The target is a NadR/Ttd14 AAA domain-containing protein.

Target sequence: MSSVNRVVILGAESSGKSILAEALAAHYQTLWVPEYLREFVEQNQRVPKAEEQILIARTQVQREAELLKQAKQWLFCDTGPIMTAIYSRHYFGEPDAELAELELSHQYDFCIVTAPDFPWQPDGLQRESAYVRDRVHQEVLDVLDEREIPFLLVEGNTRSRLEQVQFALSFLLS

Starting minibinder sequence: QHLGSEEDRRELLAKADEILRAYKETGGFNKYFSEFARLNAKYGATYEEFRELAKEAGRYEEFEDFLAKVAGR

Predicted starting complex, target first:
Amino acid sequence: MSSVNRVVILGAESSGKSILAEALAAHYQTLWVPEYLREFVEQNQRVPKAEEQILIARTQVQREAELLKQAKQWLFCDTGPIMTAIYSRHYFGEPDAELAELELSHQYDFCIVTAPDFPWQPDGLQRESAYVRDRVHQEVLDVLDEREIPFLLVEGNTRSRLEQVQFALSFLLS
Amino acid sequence: QHLGSEEDRRELLAKADEILRAYKETGGFNKYFSEFARLNAKYGATYEEFRELAKEAGRYEEFEDFLAKVAGR
């Protein structure tokens, strides 16, 4: 029975999470879990409401579980419930009890944070500005530090970020 | 991939020593882990090469403690 480690990639909008997740999956010849929120917006032609945030997070987790069955060694997750809760706090106030519980209970084997050093571009999902991106980035770091969750902050272009992640993951297997 | 010149090795050793010493003094794991990963990506050092450098610098115990935290041990 294979053991597959889940690696979550957290970070603000326009920080290169999806680019990194896809590149890592290609490098390790495995799978990555795309951000469900993008699919929600494309399918519904609107952003989700406050009461839909738990659905977004649960669907993300369900997609992880489905792909985990096919992944080899690593599964790279483009976002997770932590990010859903952070964005919910920014746009709607405190997340409801179900989202808060999911954020705390759903754990990953390793956590990567993408620095907001990519050029900022709006993508229509959450109407972020460069200012909001920096605030979200700081909140990601604060949440992880408060919960004492180890993470790797990656900077630079995708090639450099791949090298940073490859080094870190080699330590986890040693 | 091996370290290139002796100059690169000496520079890596000095920077690694600074990072491990700062880690010992402050306990700021996430900051120094991230700096460490970037340092090794720059020089292409392997895990084993870095372990040997830590021994040479007299920082073996700090290095092993650092690894334990990465592995959640």

Every structure and binding change described here is a computed prediction, not a measurement.

The first variant carries L67K, in binder helix 4, where the leucine rests against target F171. The predicted affinity conferred by L67K far exceeds that of the parent, here the starting design. The lysine lies against target S174 and hydrogen-bonds to its backbone, suggesting that a long side chain with a polar tip suits this edge of the site. L67K is carried forward.

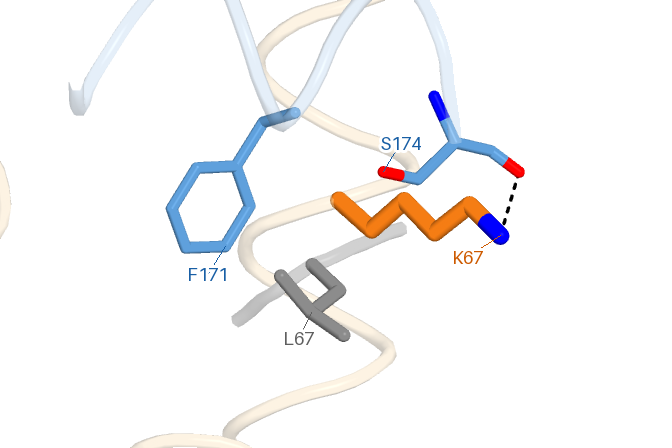
L67K beside target F171 and S174, with the old side chain in gray, the new one in orange and target residues in blue. Only one of the repeated predictions is pictured each time, with dashes for its possible hydrogen bonds; the description keeps to bonds found in a majority of the models.

A71Q replaces a helix 4 alanine that only grazes target L172. Predicted affinity after A71Q stands above that of the parent. The glutamine settles against L172 and hydrogen-bonds to the target backbone at F171, L172 and S174. Its amide probably helps by engaging polar groups that a methyl cannot. A71Q joins the parent.

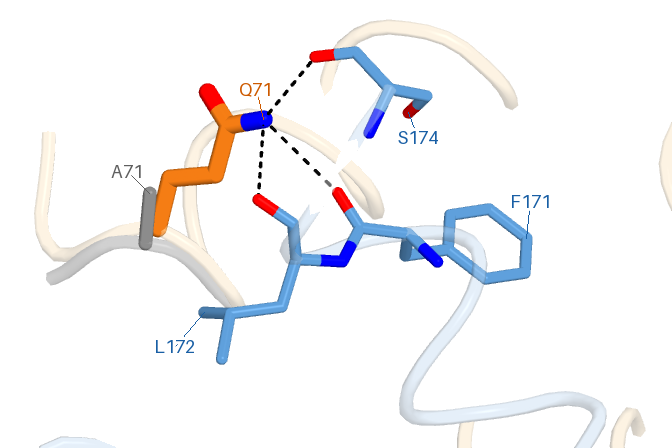
A71Q with target F171, L172 and S174.

K42E reverses a charge in helix 2, at a position with no lasting target contact. The K42E variant roughly keeps its predicted affinity. The glutamate finds no partner on the target either, and contacts elsewhere shift with little apparent net effect. The parent is unchanged.

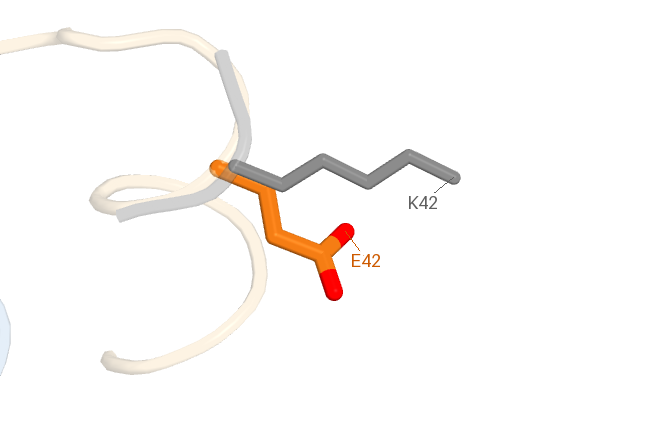
K42E, with no target residue near enough to draw.

F66M swaps a helix 4 ring that leans on target F171 for a flexible chain. The binder's modelled grip stays much as it was. Methionine makes no consistent target contact, so the ring's contact seems dispensable. The parent keeps F66.

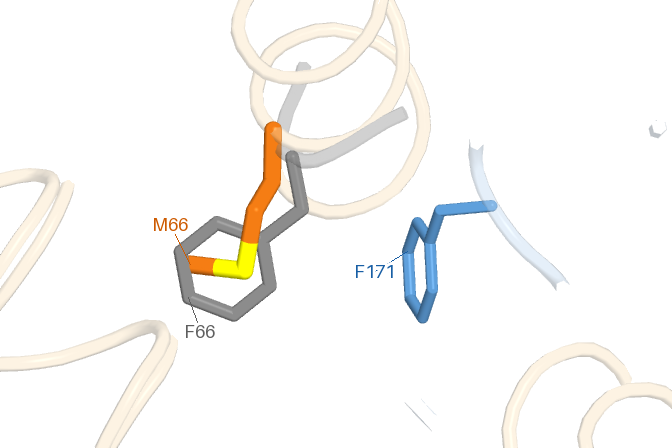
F66M with target F171.

N30Y alters a helix 2 asparagine that hydrogen-bonds to target D145 and the backbone of I149 and F151, while nestling against P150 and F151. Modelled in complex with the target, this variant is seemingly a much weaker binder. Tyrosine retains only a contact with F151 and none of the hydrogen bonds. A bulky ring probably cannot reproduce the geometry of the compact amide, and N30 stays.

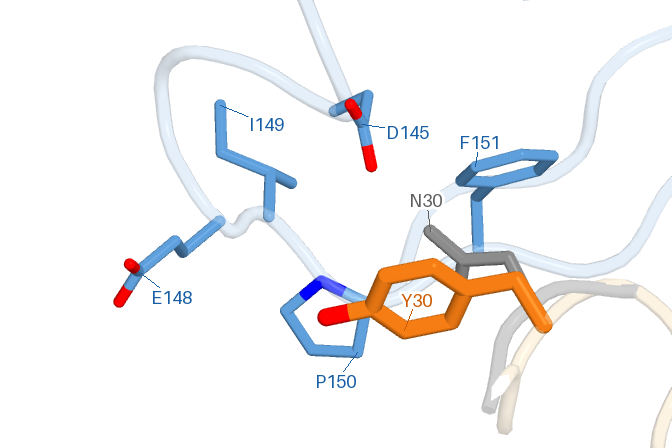
N30Y with target D145, E148, I149, P150 and F151.

F63V shrinks another helix 4 residue that presses on target F171. The computed affinity conferred by F63V about equals that of the parent. Valine hardly reaches F171, which suggests that close ring contact is not essential here. The mutation is not adopted.

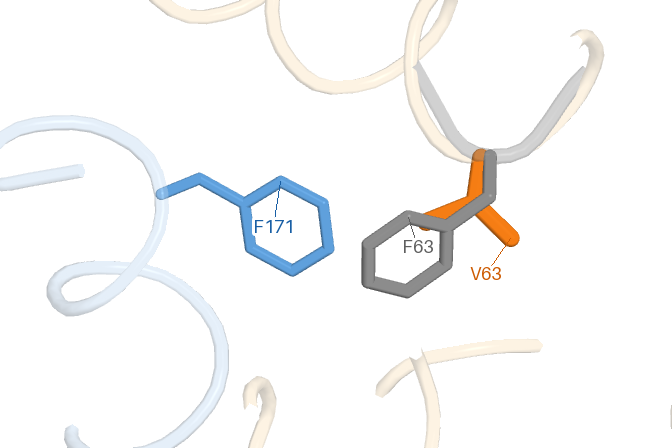
F63V with target F171.

L13K puts a charge in helix 1, where the leucine does not engage the target. Expected affinity after L13K stands about level with that of the parent. The lysine also stays off the interface, which likely explains the result. The parent keeps L13.

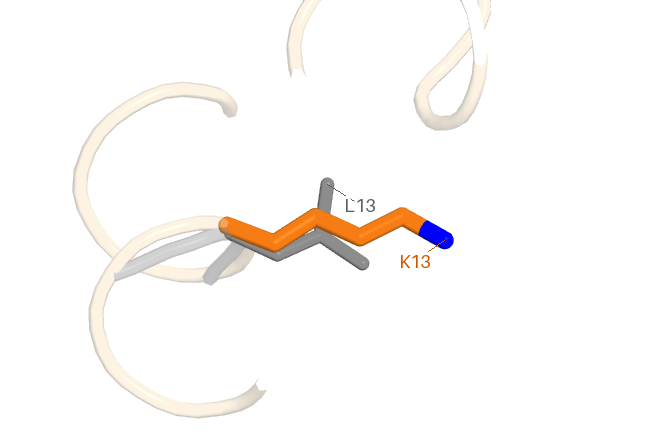
L13K, with no target residue close enough to show.

F29H changes a helix 2 phenylalanine that lies against target P150. The F29H variant loses a great deal of predicted affinity. Histidine lets go of the proline, and neighbouring binder N30 loses its hydrogen bond to target D145. Aromatic faces pair well with proline, and the smaller, more polar ring may be a poorer anchor for this end of the helix. F29 is retained.

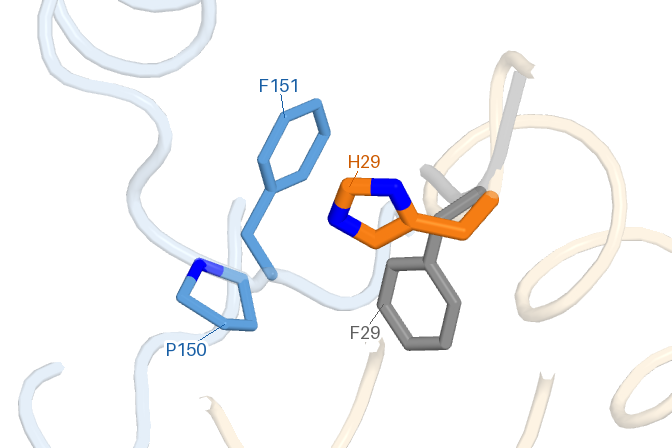
F29H with target P150 and F151.

The binder is next altered by Y60L, at a helix 4 tyrosine with no persistent target contact. Its predicted grip is thereby tightened. Leucine does not engage the target either, although binder K67 regains its hydrogen bond to the backbone of target S174 and binder A37 loses touch with target F167. The contacts offer no clear explanation, and the effect may be indirect. Y60L is carried forward with L67K+A71Q.

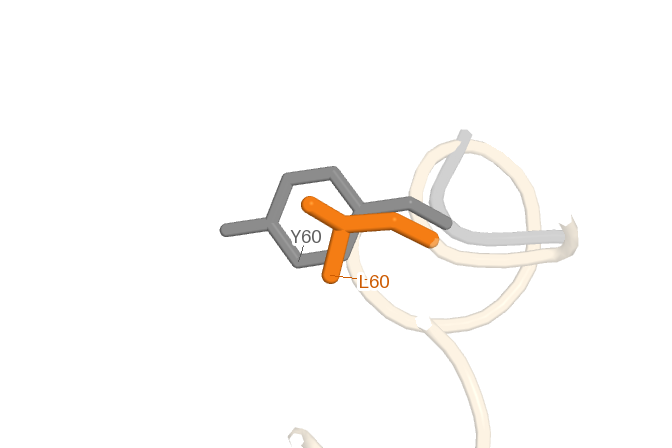
Y60L, with no target residue within drawing range.

K69I replaces a helix 4 lysine that just brushes target P150. In the modelled complex, the variant seems to bind about as well as the parent. Isoleucine sits more closely against P150, but binder N30 loses its hydrogen bond to the backbone of target I149, and the two changes may cancel. The parent keeps K69.

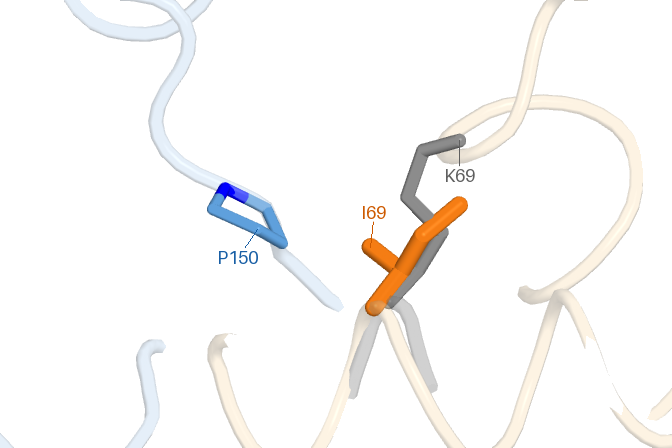
K69I with target P150.

N30F returns to the helix 2 asparagine, which in this parent touches target P150 and F151 and hydrogen-bonds to the backbone of I149 and F151. The predicted affinity conferred by N30F trails that of the parent. Like tyrosine, phenylalanine contacts only F151, again implying that a ring does not repay the lost hydrogen bonds. The mutation is dropped.

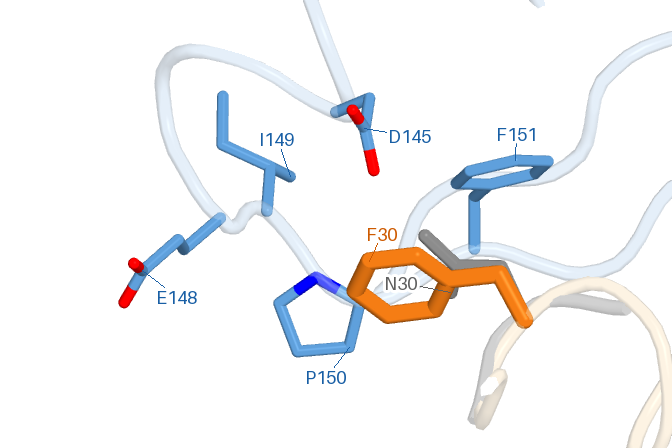
N30F with target D145, E148, I149, P150 and F151.

F63N substitutes a small amide for the helix 4 ring beside target F171. Computed affinity after F63N stands far below that of the parent. Asparagine scarcely meets F171, but the same holds for the tolerated valine, so lost contact alone is no explanation. Polarity is a likelier cause, since an amide is costly to bury among nonpolar side chains. F63 remains.

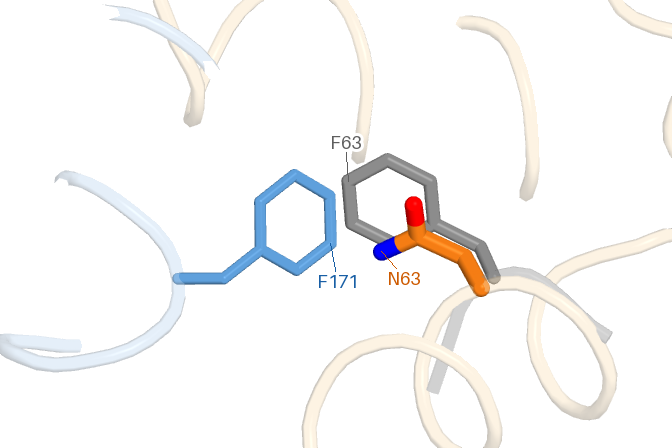
F63N with target F171.

F33W enlarges a helix 2 ring seated on target L152, A168 and F171. The F33W variant more or less keeps its predicted affinity. Tryptophan holds those contacts and adds target F110, while binder Y47 and F66 lose touch with target S170 and F171, respectively. This hydrophobic patch apparently accepts the extra bulk without rewarding it. The parent keeps F33.

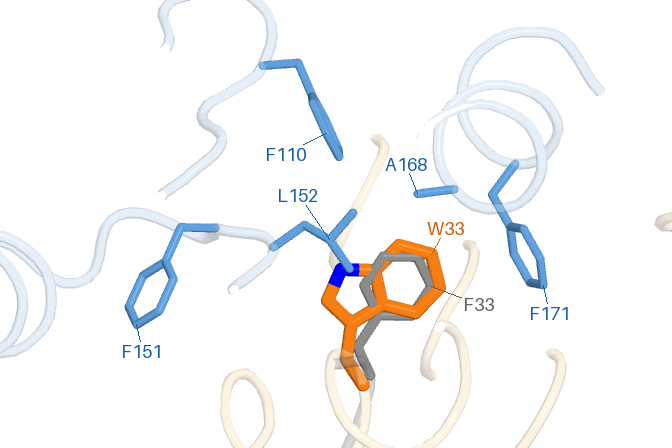
F33W with target F110, F151, L152, A168 and F171.

A37V adds branching in helix 2, where the alanine touches target Q164. The binder's computed grip is essentially unchanged. Valine reaches target L152 and F167 as well as Q164, but its poorer fit to a helical backbone may offset the extra packing. It is not adopted.

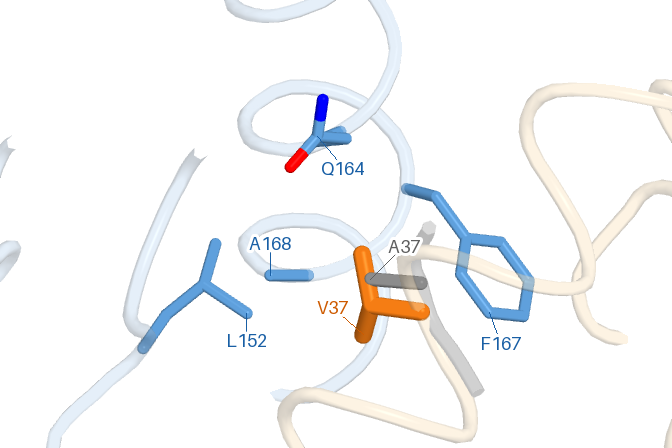
A37V with target L152, Q164, F167 and A168.

F50A removes a helix 3 ring that abuts target F167. Modelled with the target, this variant is seemingly a stronger binder. Alanine still touches F167, while binder A37 trades target Q164 for F167 and binder A41 picks up target E163 and Q164. Removing bulk may let helix 2 settle better against the target helix. F50A enters the parent.

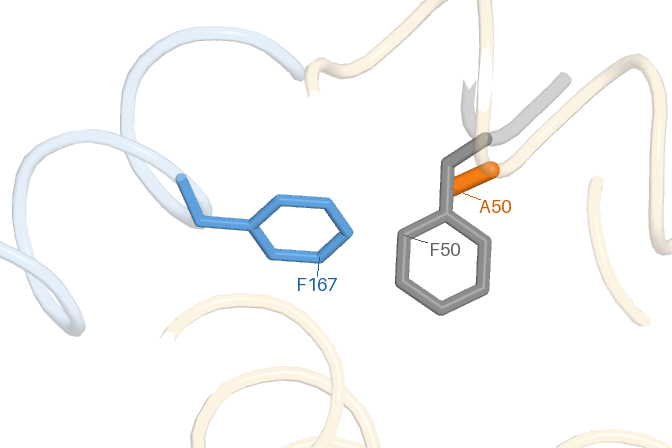
F50A with target F167.

R38H replaces a helix 2 arginine that lies along target E155 and Q164 and forms a salt bridge with E155. The expected affinity conferred by R38H roughly matches that of the parent. Histidine keeps both neighbours and hydrogen-bonds to the backbone of target L153, perhaps making up for the lost salt bridge. The parent keeps R38.

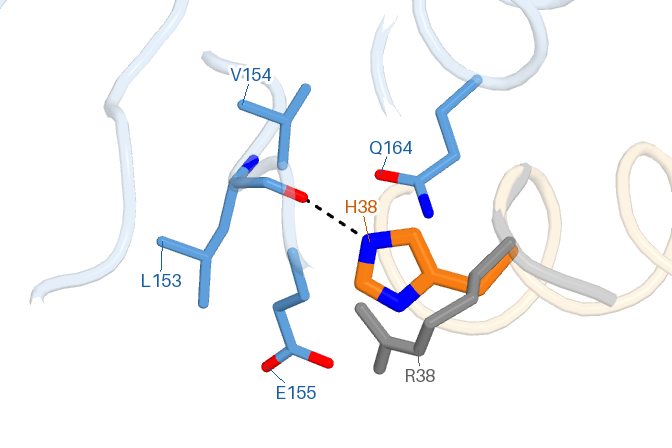
R38H with target L153, V154, E155 and Q164.

V70L lengthens a helix 4 side chain tucked against target F110, F171 and L172. Predicted affinity after V70L stands about level with that of the parent. Leucine keeps F110 and F171 but gives up L172, suggesting that either aliphatic residue covers this surface adequately. V70 stays.

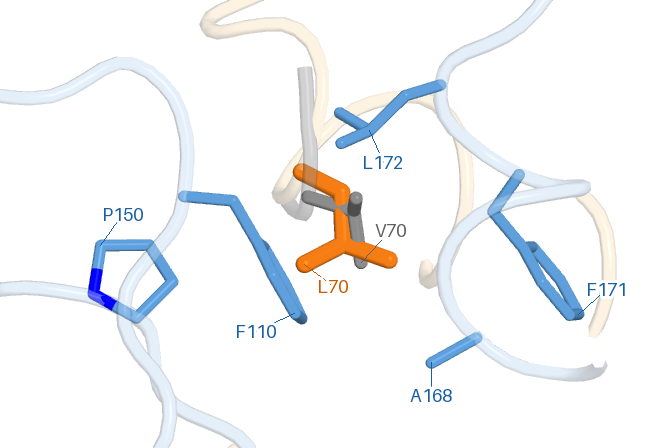
V70L with target F110, P150, A168, F171 and L172.

The best design overall is F50A+Y60L+L67K+A71Q. It is predicted to bind far better than the starting design, and its interface is modelled with confidence.

Final sequence: QHLGSEEDRRELLAKADEILRAYKETGGFNKYFSEFARLNAKYGATYEEARELAKEAGRLEEFEDFKAKVQGR

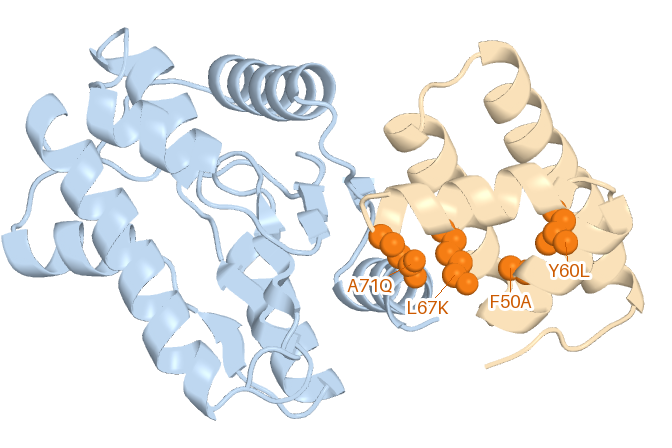
The final complex, with the target in pale blue, the binder in pale orange and the side chains of F50A+Y60L+L67K+A71Q as orange spheres.

The predictions favor a binder that covers the target's hydrophobic surface around L152, F167 and F171 and hydrogen-bonds to the backbone on either side. On one side, binder helix 2 does best with phenylalanine at 29, against target P150, and a compact amide at 30, bonding to target I149 and F151. On the other, helix 4 benefits from long polar side chains, K67 and Q71, reaching the target's chain end between F171 and S174.

Between them, the models support an aromatic residue at binder position 33, a nonpolar one at 63 and an aliphatic one at 70, each with some latitude in size. Alanine is preferred to phenylalanine at 50 and, off the interface, leucine to tyrosine at 60. Extra bulk at 33, 37 or 70 brings no predicted gain, and histidine can stand in for arginine at 38. The changes to avoid are a large ring at 30, histidine at 29 and a small polar residue such as asparagine at 63.